The target is an esterase from Syntrophus, possibly a single domain of it.

Target sequence: MPRVKIDLPDTFDFSTDIRLRFRDINAGRHLAHDAVLSLAEEARFLFLEHFGYAHLNIEGYGYVAADAAVVYKSQAYFGQVLRIEVAVRDFKRKSCDFVYRLSNRETGQEVARAKTGIVFFDYETQQAVIVPERFRSRFESRSLSAHKN

The starting design is a 69-residue minibinder: GITVRYSDDDDGDEFVVEFDAPEVSNAIISEAIEEFFRRKGLPPDSSFVMEISFDPETNTTTIRLRPLN

Here is the predicted structure of the unmutated complex.
Amino acid sequence: MPRVKIDLPDTFDFSTDIRLRFRDINAGRHLAHDAVLSLAEEARFLFLEHFGYAHLNIEGYGYVAADAAVVYKSQAYFGQVLRIEVAVRDFKRKSCDFVYRLSNRETGQEVARAKTGIVFFDYETQQAVIVPERFRSRFESRSLSAHKN
Amino acid sequence: GITVRYSDDDDGDEFVVEFDAPEVSNAIISEAIEEFFRRKGLPPDSSFVMEISFDPETNTTTIRLRPLN
């Protein structure tokens, strides 16, 4: 059976550049595999900040990461700058997916792709909530506009 | 404290890691990938896929790893 692939959107909603630090590198002096999800999480924080959202506060609600997938393509090394492109896709009633492409900024070589499923959450009631209305409207309509042609 | 269970597909290329908690630490991910590479004899620069999911009915997190040819 075909395995999960991470399909990249035609366009991304956000891009940031992150210089790899010593803590991102394993003993073999290349990007630690577990660091990819940590870098994606940092890029998600920067994405949310860019659009005016506070950490774990999107229109009064938080979120939890429900699942994740990573496709590891190539190595990266200390001192390199990764370009991390972020898109929000596949909205459901209480969730959406964040899709990430990590590439070497200088060479363009794809390092990894990641996808994290995000469930919106009310920490006081400890229950999943409907995707906040303005968040959905802002990013879901961008996706619909891309398909109109 | 958390017991981590490893399994392989017979003739498949998938390596599976399971444990009974909802959160995944970087340590668990790093150890799972190291064991995957060791068991499958993968070169260090191999491409591969990792999928992480949680089943709330069983309180089990599953990490699935396979090479990408």
């Amino acid at each position: 059976m075909p395995r999960v692939k991470i399909d990249l959107p035609d366009t991304f909603d956000f891009s940031t550049d992150i210089r790899l630090r010593f803590r991102d590198i394993n003993a073999g002096r290349h990007l630690a595999h577990d660091a990819v999800l940590s870098l994606a999480e940092e890029a998600r924080f920067l994405f949310l900040e860019h659009f005016g959202y506070a950490h774990l506060n999107i229109e009064g609600y938080g979120y939890v990461a429900a699942d994740a997938a990573v496709v590891y393509k190539s190595q990266a090394y200390f001192g390199q700058v990764l370009r991390i492109e972020v898109a929000v896709r596949d909205f459901k009633r209480k969730s959406c997916d964040f899709v990430y492409r990590l590439s070497n900024r200088e060479t363009g070589q794809e390092v990894a792709r990641a996808k994290t499923g995000i469930v919106f959450f009310d920490y006081e009631t400890q229950q999943a909530v409907i995707v906040p209305e303005r968040f959905r409207s802002r990013f879901e309509s961008r996706s619909l506009s891309a398909h109109k042609n | 404290g958390i017991t981590v269970r490893y399994s392989d597909d017979d003739d498949g290329d998938e390596f599976v890691v399971e444990f009974d908690a909802p959160e995944v630490s970087n340590a668990i991910i790093s150890e799972a990938i190291e064991e995957f590479f060791r068991r499958k004899g993968l070169p260090p620069d191999s491409s591969f896929v990792m999928e992480i999911s949680f089943d709330p009915e069983t309180n089990t997190t599953t990490i699935r790893l396979r090479p990408l040819n």

The site comprises the target's strand from A66 to Y72, a helical patch around H33 and D34, and the N-terminal loop from M1 to V4. The binder pairs its third strand with the target strand and lays its helix against the patch. All structures and binding effects here are computed predictions, and none is an experimental measurement.

## Variant 1: P44H+F48T

Binder P44 grazes target Q75, while F48 rests against target H33 and Y72. Following P44H+F48T, the target is predicted to be bound about as well as by the starting design, which remains the current lead. T48 keeps the backbone hydrogen bond and packing with Y72 but loses H33. Small gains, including H44 brushing H33, may compensate.

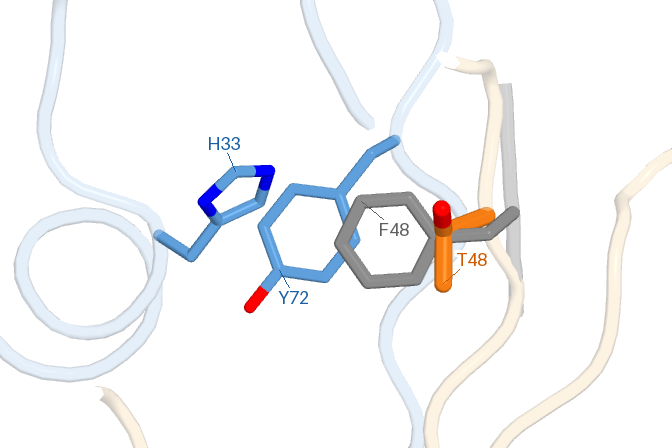
F48T beside target H33 and Y72, with the old side chain gray, the new one orange and target residues blue. These views use one predicted model apiece and draw its polar contacts as dashes; the discussion ignores those that don't recur across predictions.

## Variant 2: N26R+R66W

On the binder's helix, N26 touches target D34; on its fourth strand, R66 lies against the like-charged target R3. Owing to N26R+R66W, the modelled complex strengthens greatly, and this becomes the current lead. R26 forms a salt bridge with D34 and a hydrogen bond to the target's R23 backbone, while W66 covers target R3 and V4. Both charge pairing and relief of repulsion plausibly contribute.

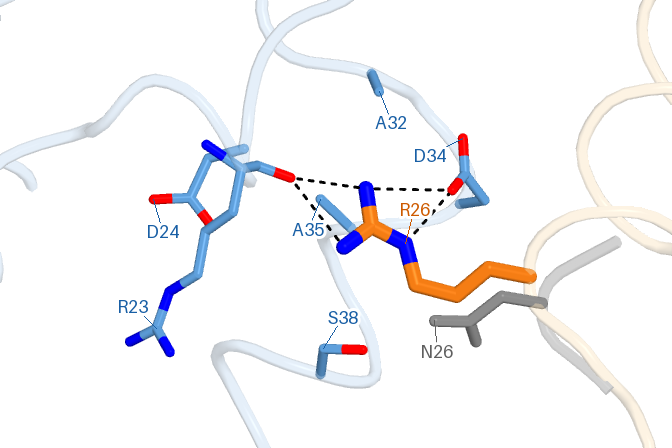
N26R with target R23, D34 and A35.

## Variant 3: F48Y+S53G

In the binder's third strand, F48 contacts target H33 and Y72, and S53 skims target A66 and D67. Under F48Y+S53G, predicted affinity moves sharply downward. Y48 hydrogen-bonds to the H33 backbone, the pose shifts, and binder R26 loses its bond to target R23. The added hydroxyl may displace the binder, or glycine may loosen the strand.

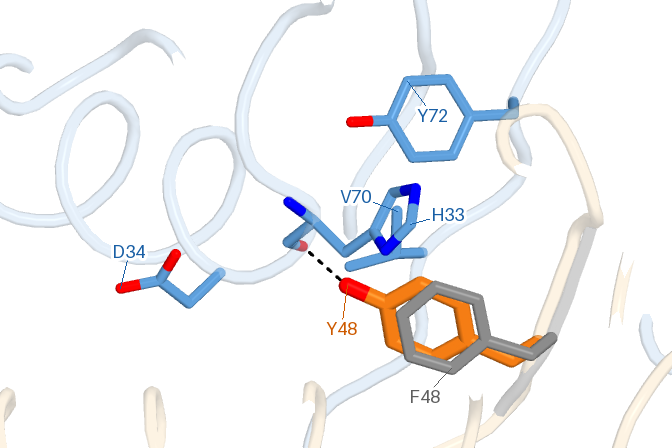
F48Y with target H33, V70 and Y72, the old binder laid onto the new pose.

## Variant 4: E14P+S47L

Binder E14, in the second strand, forms a salt bridge with target R3, and loop residue S47 hydrogen-bonds to the target's K73 backbone. One would expect this variant to bind much more weakly than the current lead. L47 leans on K73, but both binder positions 13 and 14 lose their salt bridges to R3. Proline, uncharged and poorly suited to strands, is the likelier cause.

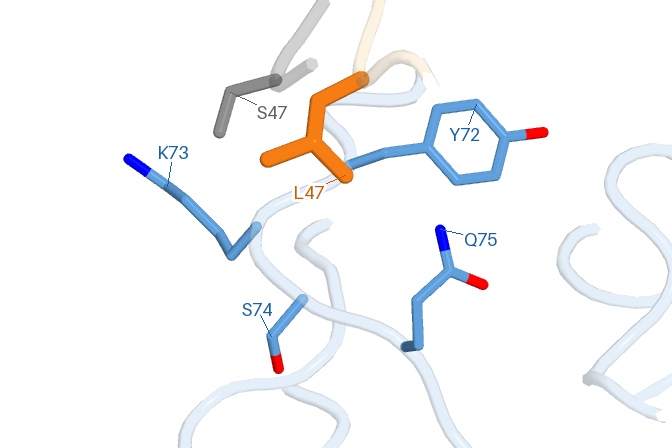
S47L with target Y72, K73 and Q75.

## Variant 5: M50S+E51A

In the binder's pairing strand, M50 nestles against target V70 and Y72, and E51 against target V4. Following M50S+E51A, the target should be bound less well than by the current lead, according to the prediction. S50 retains only the backbone bond to V70, and A51 hardly reaches V4. Strand pairing apparently benefits from side-chain packing alongside it.

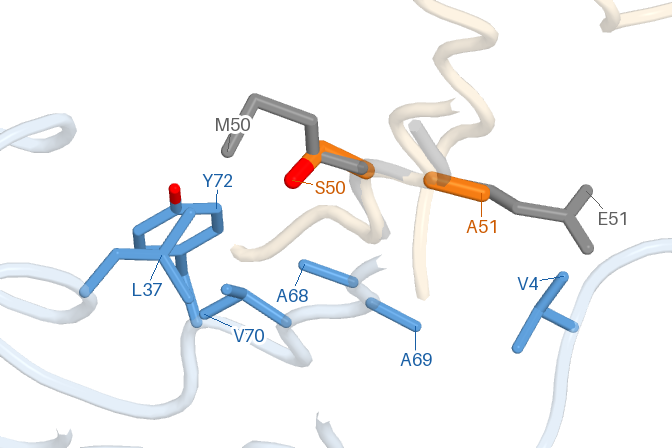
M50S+E51A with target V4, V70 and Y72.

## Variant 6: S30A+S46T

The binder's helical S30 touches target D34, while its loop residue S46 has no lasting contact. Owing to S30A+S46T, the computed complex strengthens, and both substitutions join the current lead. The contacts are unchanged and do not explain the gain, though alanine may stabilize the helix.

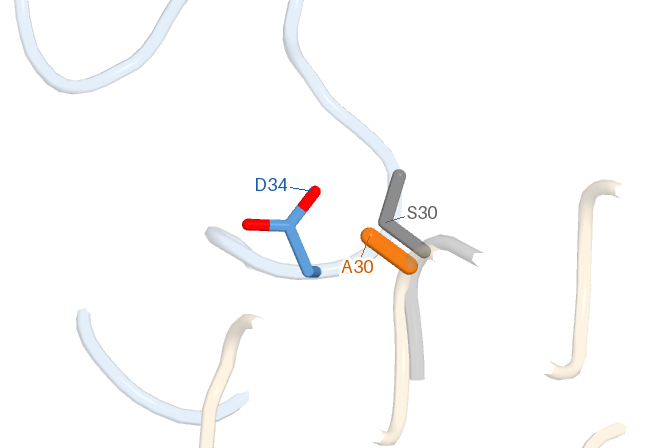
S30A beside target D34.

## Variant 7: I29R+V49A

Binder I29 sits on target D34, and binder V49 on target V71. Under I29R+V49A, predicted affinity falls steeply. From the helix, R29 hydrogen-bonds to the D34 backbone and target S38, but A49 scarcely meets V71, and binder M50 leaves target Y72. The new polar bonds may not repay the lost hydrophobic packing.

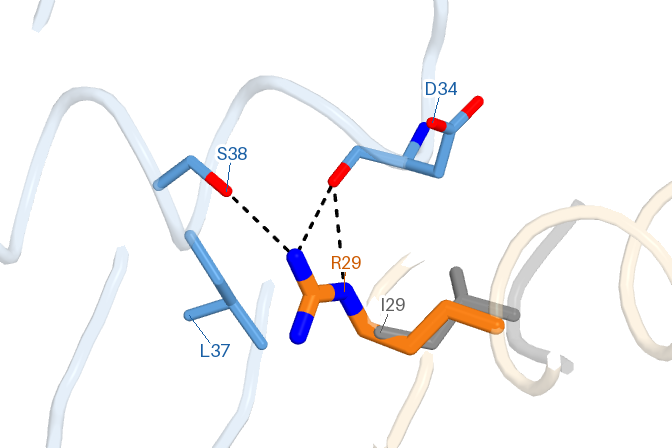
I29R with target D34, L37 and S38.

## Variant 8: I52M+P67A

Binder I52 pairs through its backbone with target A68; P67, in the fourth strand, makes no steady contact. One would expect this variant to bind more weakly than the current lead. M52 keeps the pairing and reaches target L37, while binder M50 loses target Y72. Giving up a branched, strand-favoring residue may outweigh the added reach.

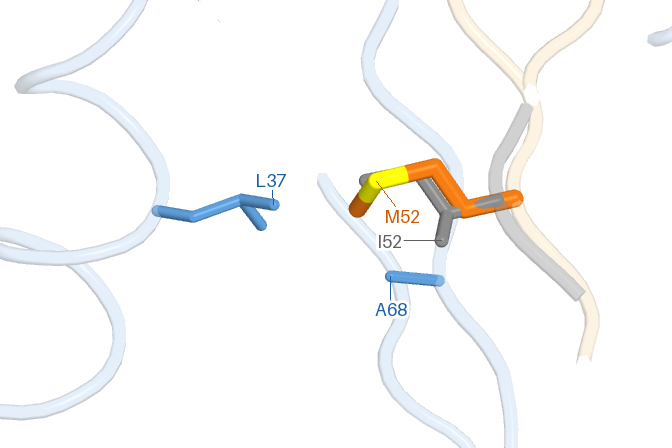
I52M with target L37 and A68.

## Variant 9: G12R+S47V

Of these two binder loop residues, G12 has no stable contact and S47 bonds to the target's K73 backbone. Following G12R+S47V, the target is predicted to be bound better, making this the current lead. V47 packs against K73, and R12 makes hydrogen bonds with target M1 and, through its own backbone, R3. These gains seem to outweigh the like charges of R12 and R3 and the loss of binder D13's salt bridge.

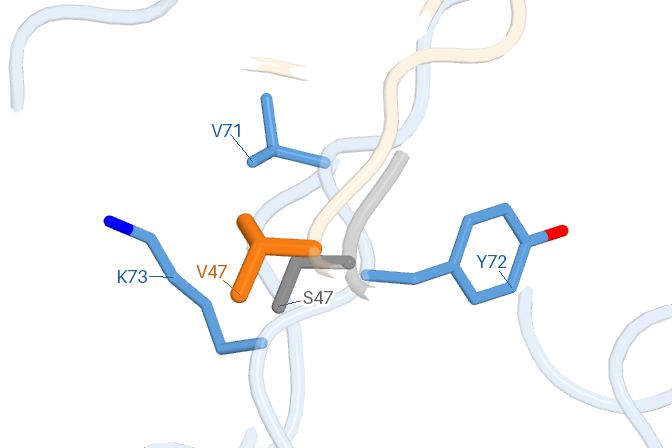
S47V with target V71, Y72 and K73.

## Variant 10: R12A+F48R

Binder R12 holds target M1 and R3, and F48 lies against target H33 and Y72. Owing to R12A+F48R, the modelled complex weakens greatly. A12 loses its hold, and R48 hydrogen-bonds to the Y72 backbone without replacing the ring's packing. Binder V47 and V49 also lose contacts, suggesting damage along the strand as well as at the loop.

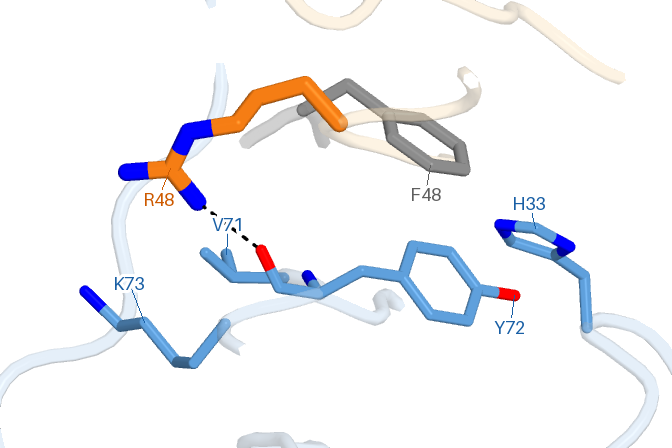
F48R with target H33 and Y72.

## Variant 11: E18Q+W66E

Binder E18, in the second strand, has no steady partner, whereas W66 covers target R3 and V4. Under E18Q+W66E, computed affinity moves downward. E66 gains a salt bridge with R3 but gives up V4, and binder R12 loses its bond to R3. A broad ring may serve here better than a complementary charge.

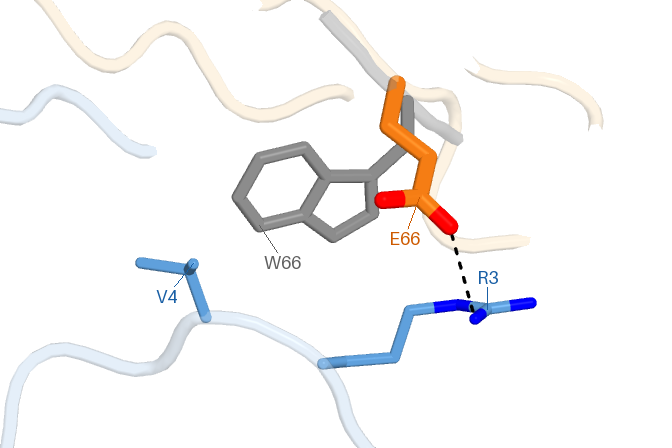
W66E with target R3 and V4.

## Variant 12: E14I+A30L

Binder E14 pairs with the charge of target R3, and A30 touches target D34. One would expect this variant to bind far more weakly than the current lead. I14 loses the salt bridge and only grazes target M1, while L30 still meets D34. The missing charge is a likely cost, and leucine may also be too bulky.

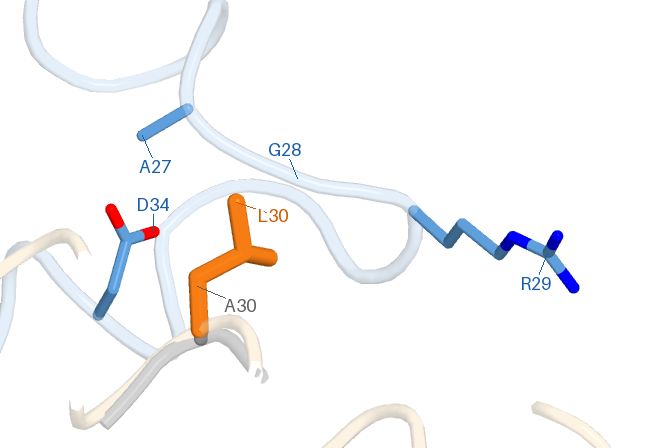
A30L with target R29 and D34.

## Variant 13: F48W+W66Y

The binder's F48 ring meets target H33 and Y72, and its W66 ring meets target R3 and V4. Following F48W+W66Y, the target is predicted to be bound far worse than by the current lead. W48 keeps the same partners, Y66 trades V4 packing for a hydrogen bond to its backbone, and binder I33 loses Y72. These modest changes hardly explain so large a drop, though W48 may crowd its neighbors.

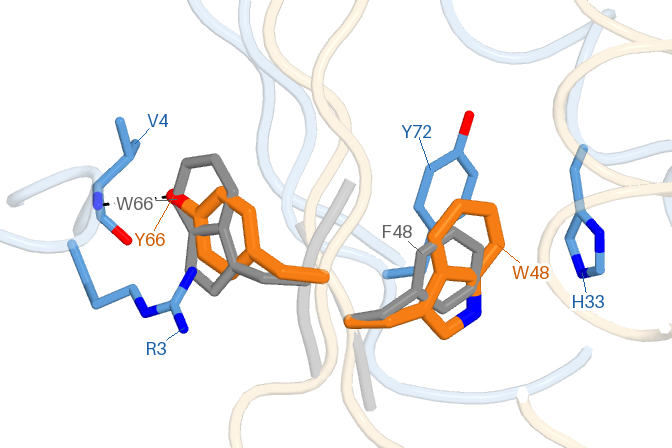
F48W+W66Y with target R3, V4, H33 and Y72.

## Variant 14: R12W+I29V

Binder R12 hydrogen-bonds with target M1 and R3, and I29 rests on target D34. Owing to R12W+I29V, the predicted complex weakens. V29 still touches D34, but W12 finds no steady contact, so the lost hydrogen bonds are the more probable cause.

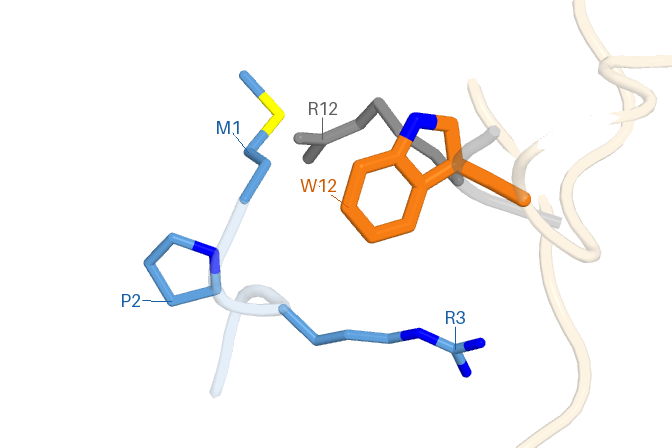
R12W with target M1, P2 and R3.

## Variant 15: F48L+V49L

Binder F48 packs against target H33 and Y72, and its neighbor V49 against target V71. Under F48L+V49L, modelled affinity drops sharply. L48 keeps its partners, but L49 moves to target R3 and V4, where binder R12 and W66 each lose a contact. Leucine may intrude there, and the missing ring may matter too.

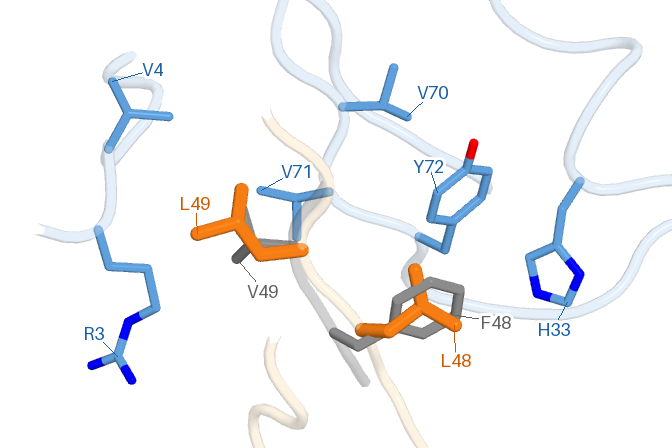
F48L+V49L with target R3, V4, H33, V71 and Y72.

## Variant 16: E14Y+E51D

Binder E14 bridges to target R3, and E51 touches target V4. One would expect this variant to bind more weakly than the current lead. D51 gains a salt bridge with target K5, but Y14 has no lasting contact and binder R12 loses its bond to R3. Once again, releasing R3 appears costly.

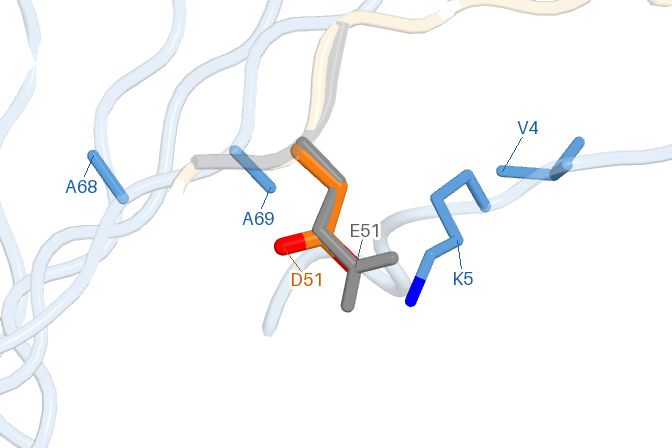
E51D with target V4 and K5.

## Variant 17: R26E+M50I

Binder R26 engages target R23, D34 and A35, while M50 pairs with target V70 and touches Y72. Following R26E+M50I, the target is expected to be bound far worse than by the current lead. No reliable bound arrangement emerges, so new contacts cannot be assigned. Repulsion between E26 and D34 is plausible, but I50 could contribute.

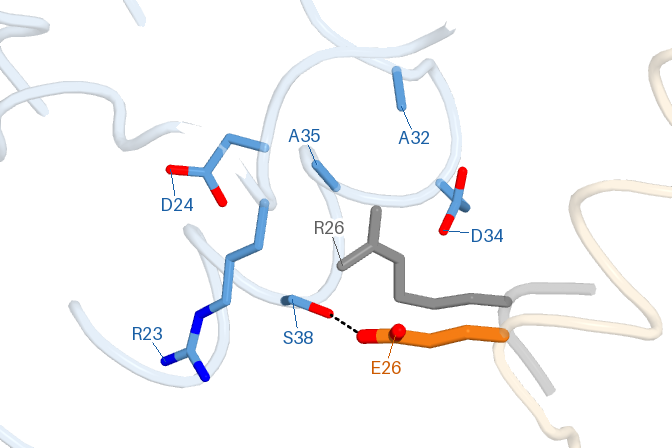
R26E with target R23, D24 and D34.

## Variant 18: I33D+E51D

The binder's helical I33 contacts target H33 and Y72, and its E51 contacts target V4. With I33D+E51D, the modelled complex stays about as strong as before, and the current lead is kept. D33 hydrogen-bonds to target H33, perhaps offsetting the lost Y72 packing, and D51 still touches V4.

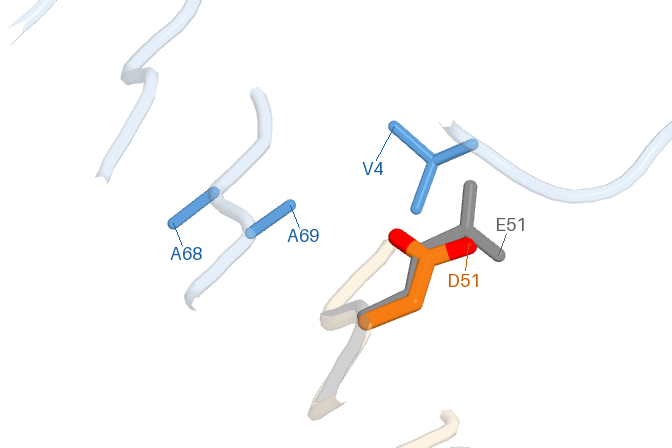
E51D with target V4, A68 and A69.

## The resulting design

The best design carries G12R+N26R+S30A+S46T+S47V+R66W, from variants 2, 6 and 9. Its interface is confidently modelled, and it is predicted to bind far better than the starting design.

Final sequence: GITVRYSDDDDRDEFVVEFDAPEVSRAIIAEAIEEFFRRKGLPPDTVFVMEISFDPETNTTTIRLWPLN

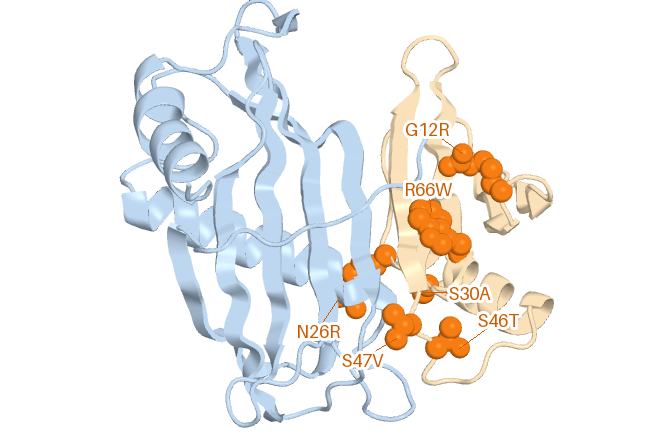
The final complex, with the target pale blue, the binder pale orange and side chains that differ from the start as orange spheres.

Because substitutions come in pairs, preferences at single positions are inferences. The predictions favor a binder strand whose positions 48, 50 and 52 pair with target Y72, V70 and A68, carrying the hydrophobic side chains F48, V49, M50 and I52. Phenylalanine is the safest choice at 48: threonine is tolerated alongside P44H, but variants with tyrosine, tryptophan, leucine or arginine all fare much worse.

On the binder's helix, the predictions favor a positive R26 facing target D34, with nonpolar I29 and small A30 nearby, while position 33 can be polar. Around target R3, they favor hydrogen bonding from binder R12, an acidic E14 and the broad ring of W66. They disfavor removing the charge at 14, reversing it at 26, or resizing V49, and a new salt bridge or hydrogen bond does not reliably make up for lost packing.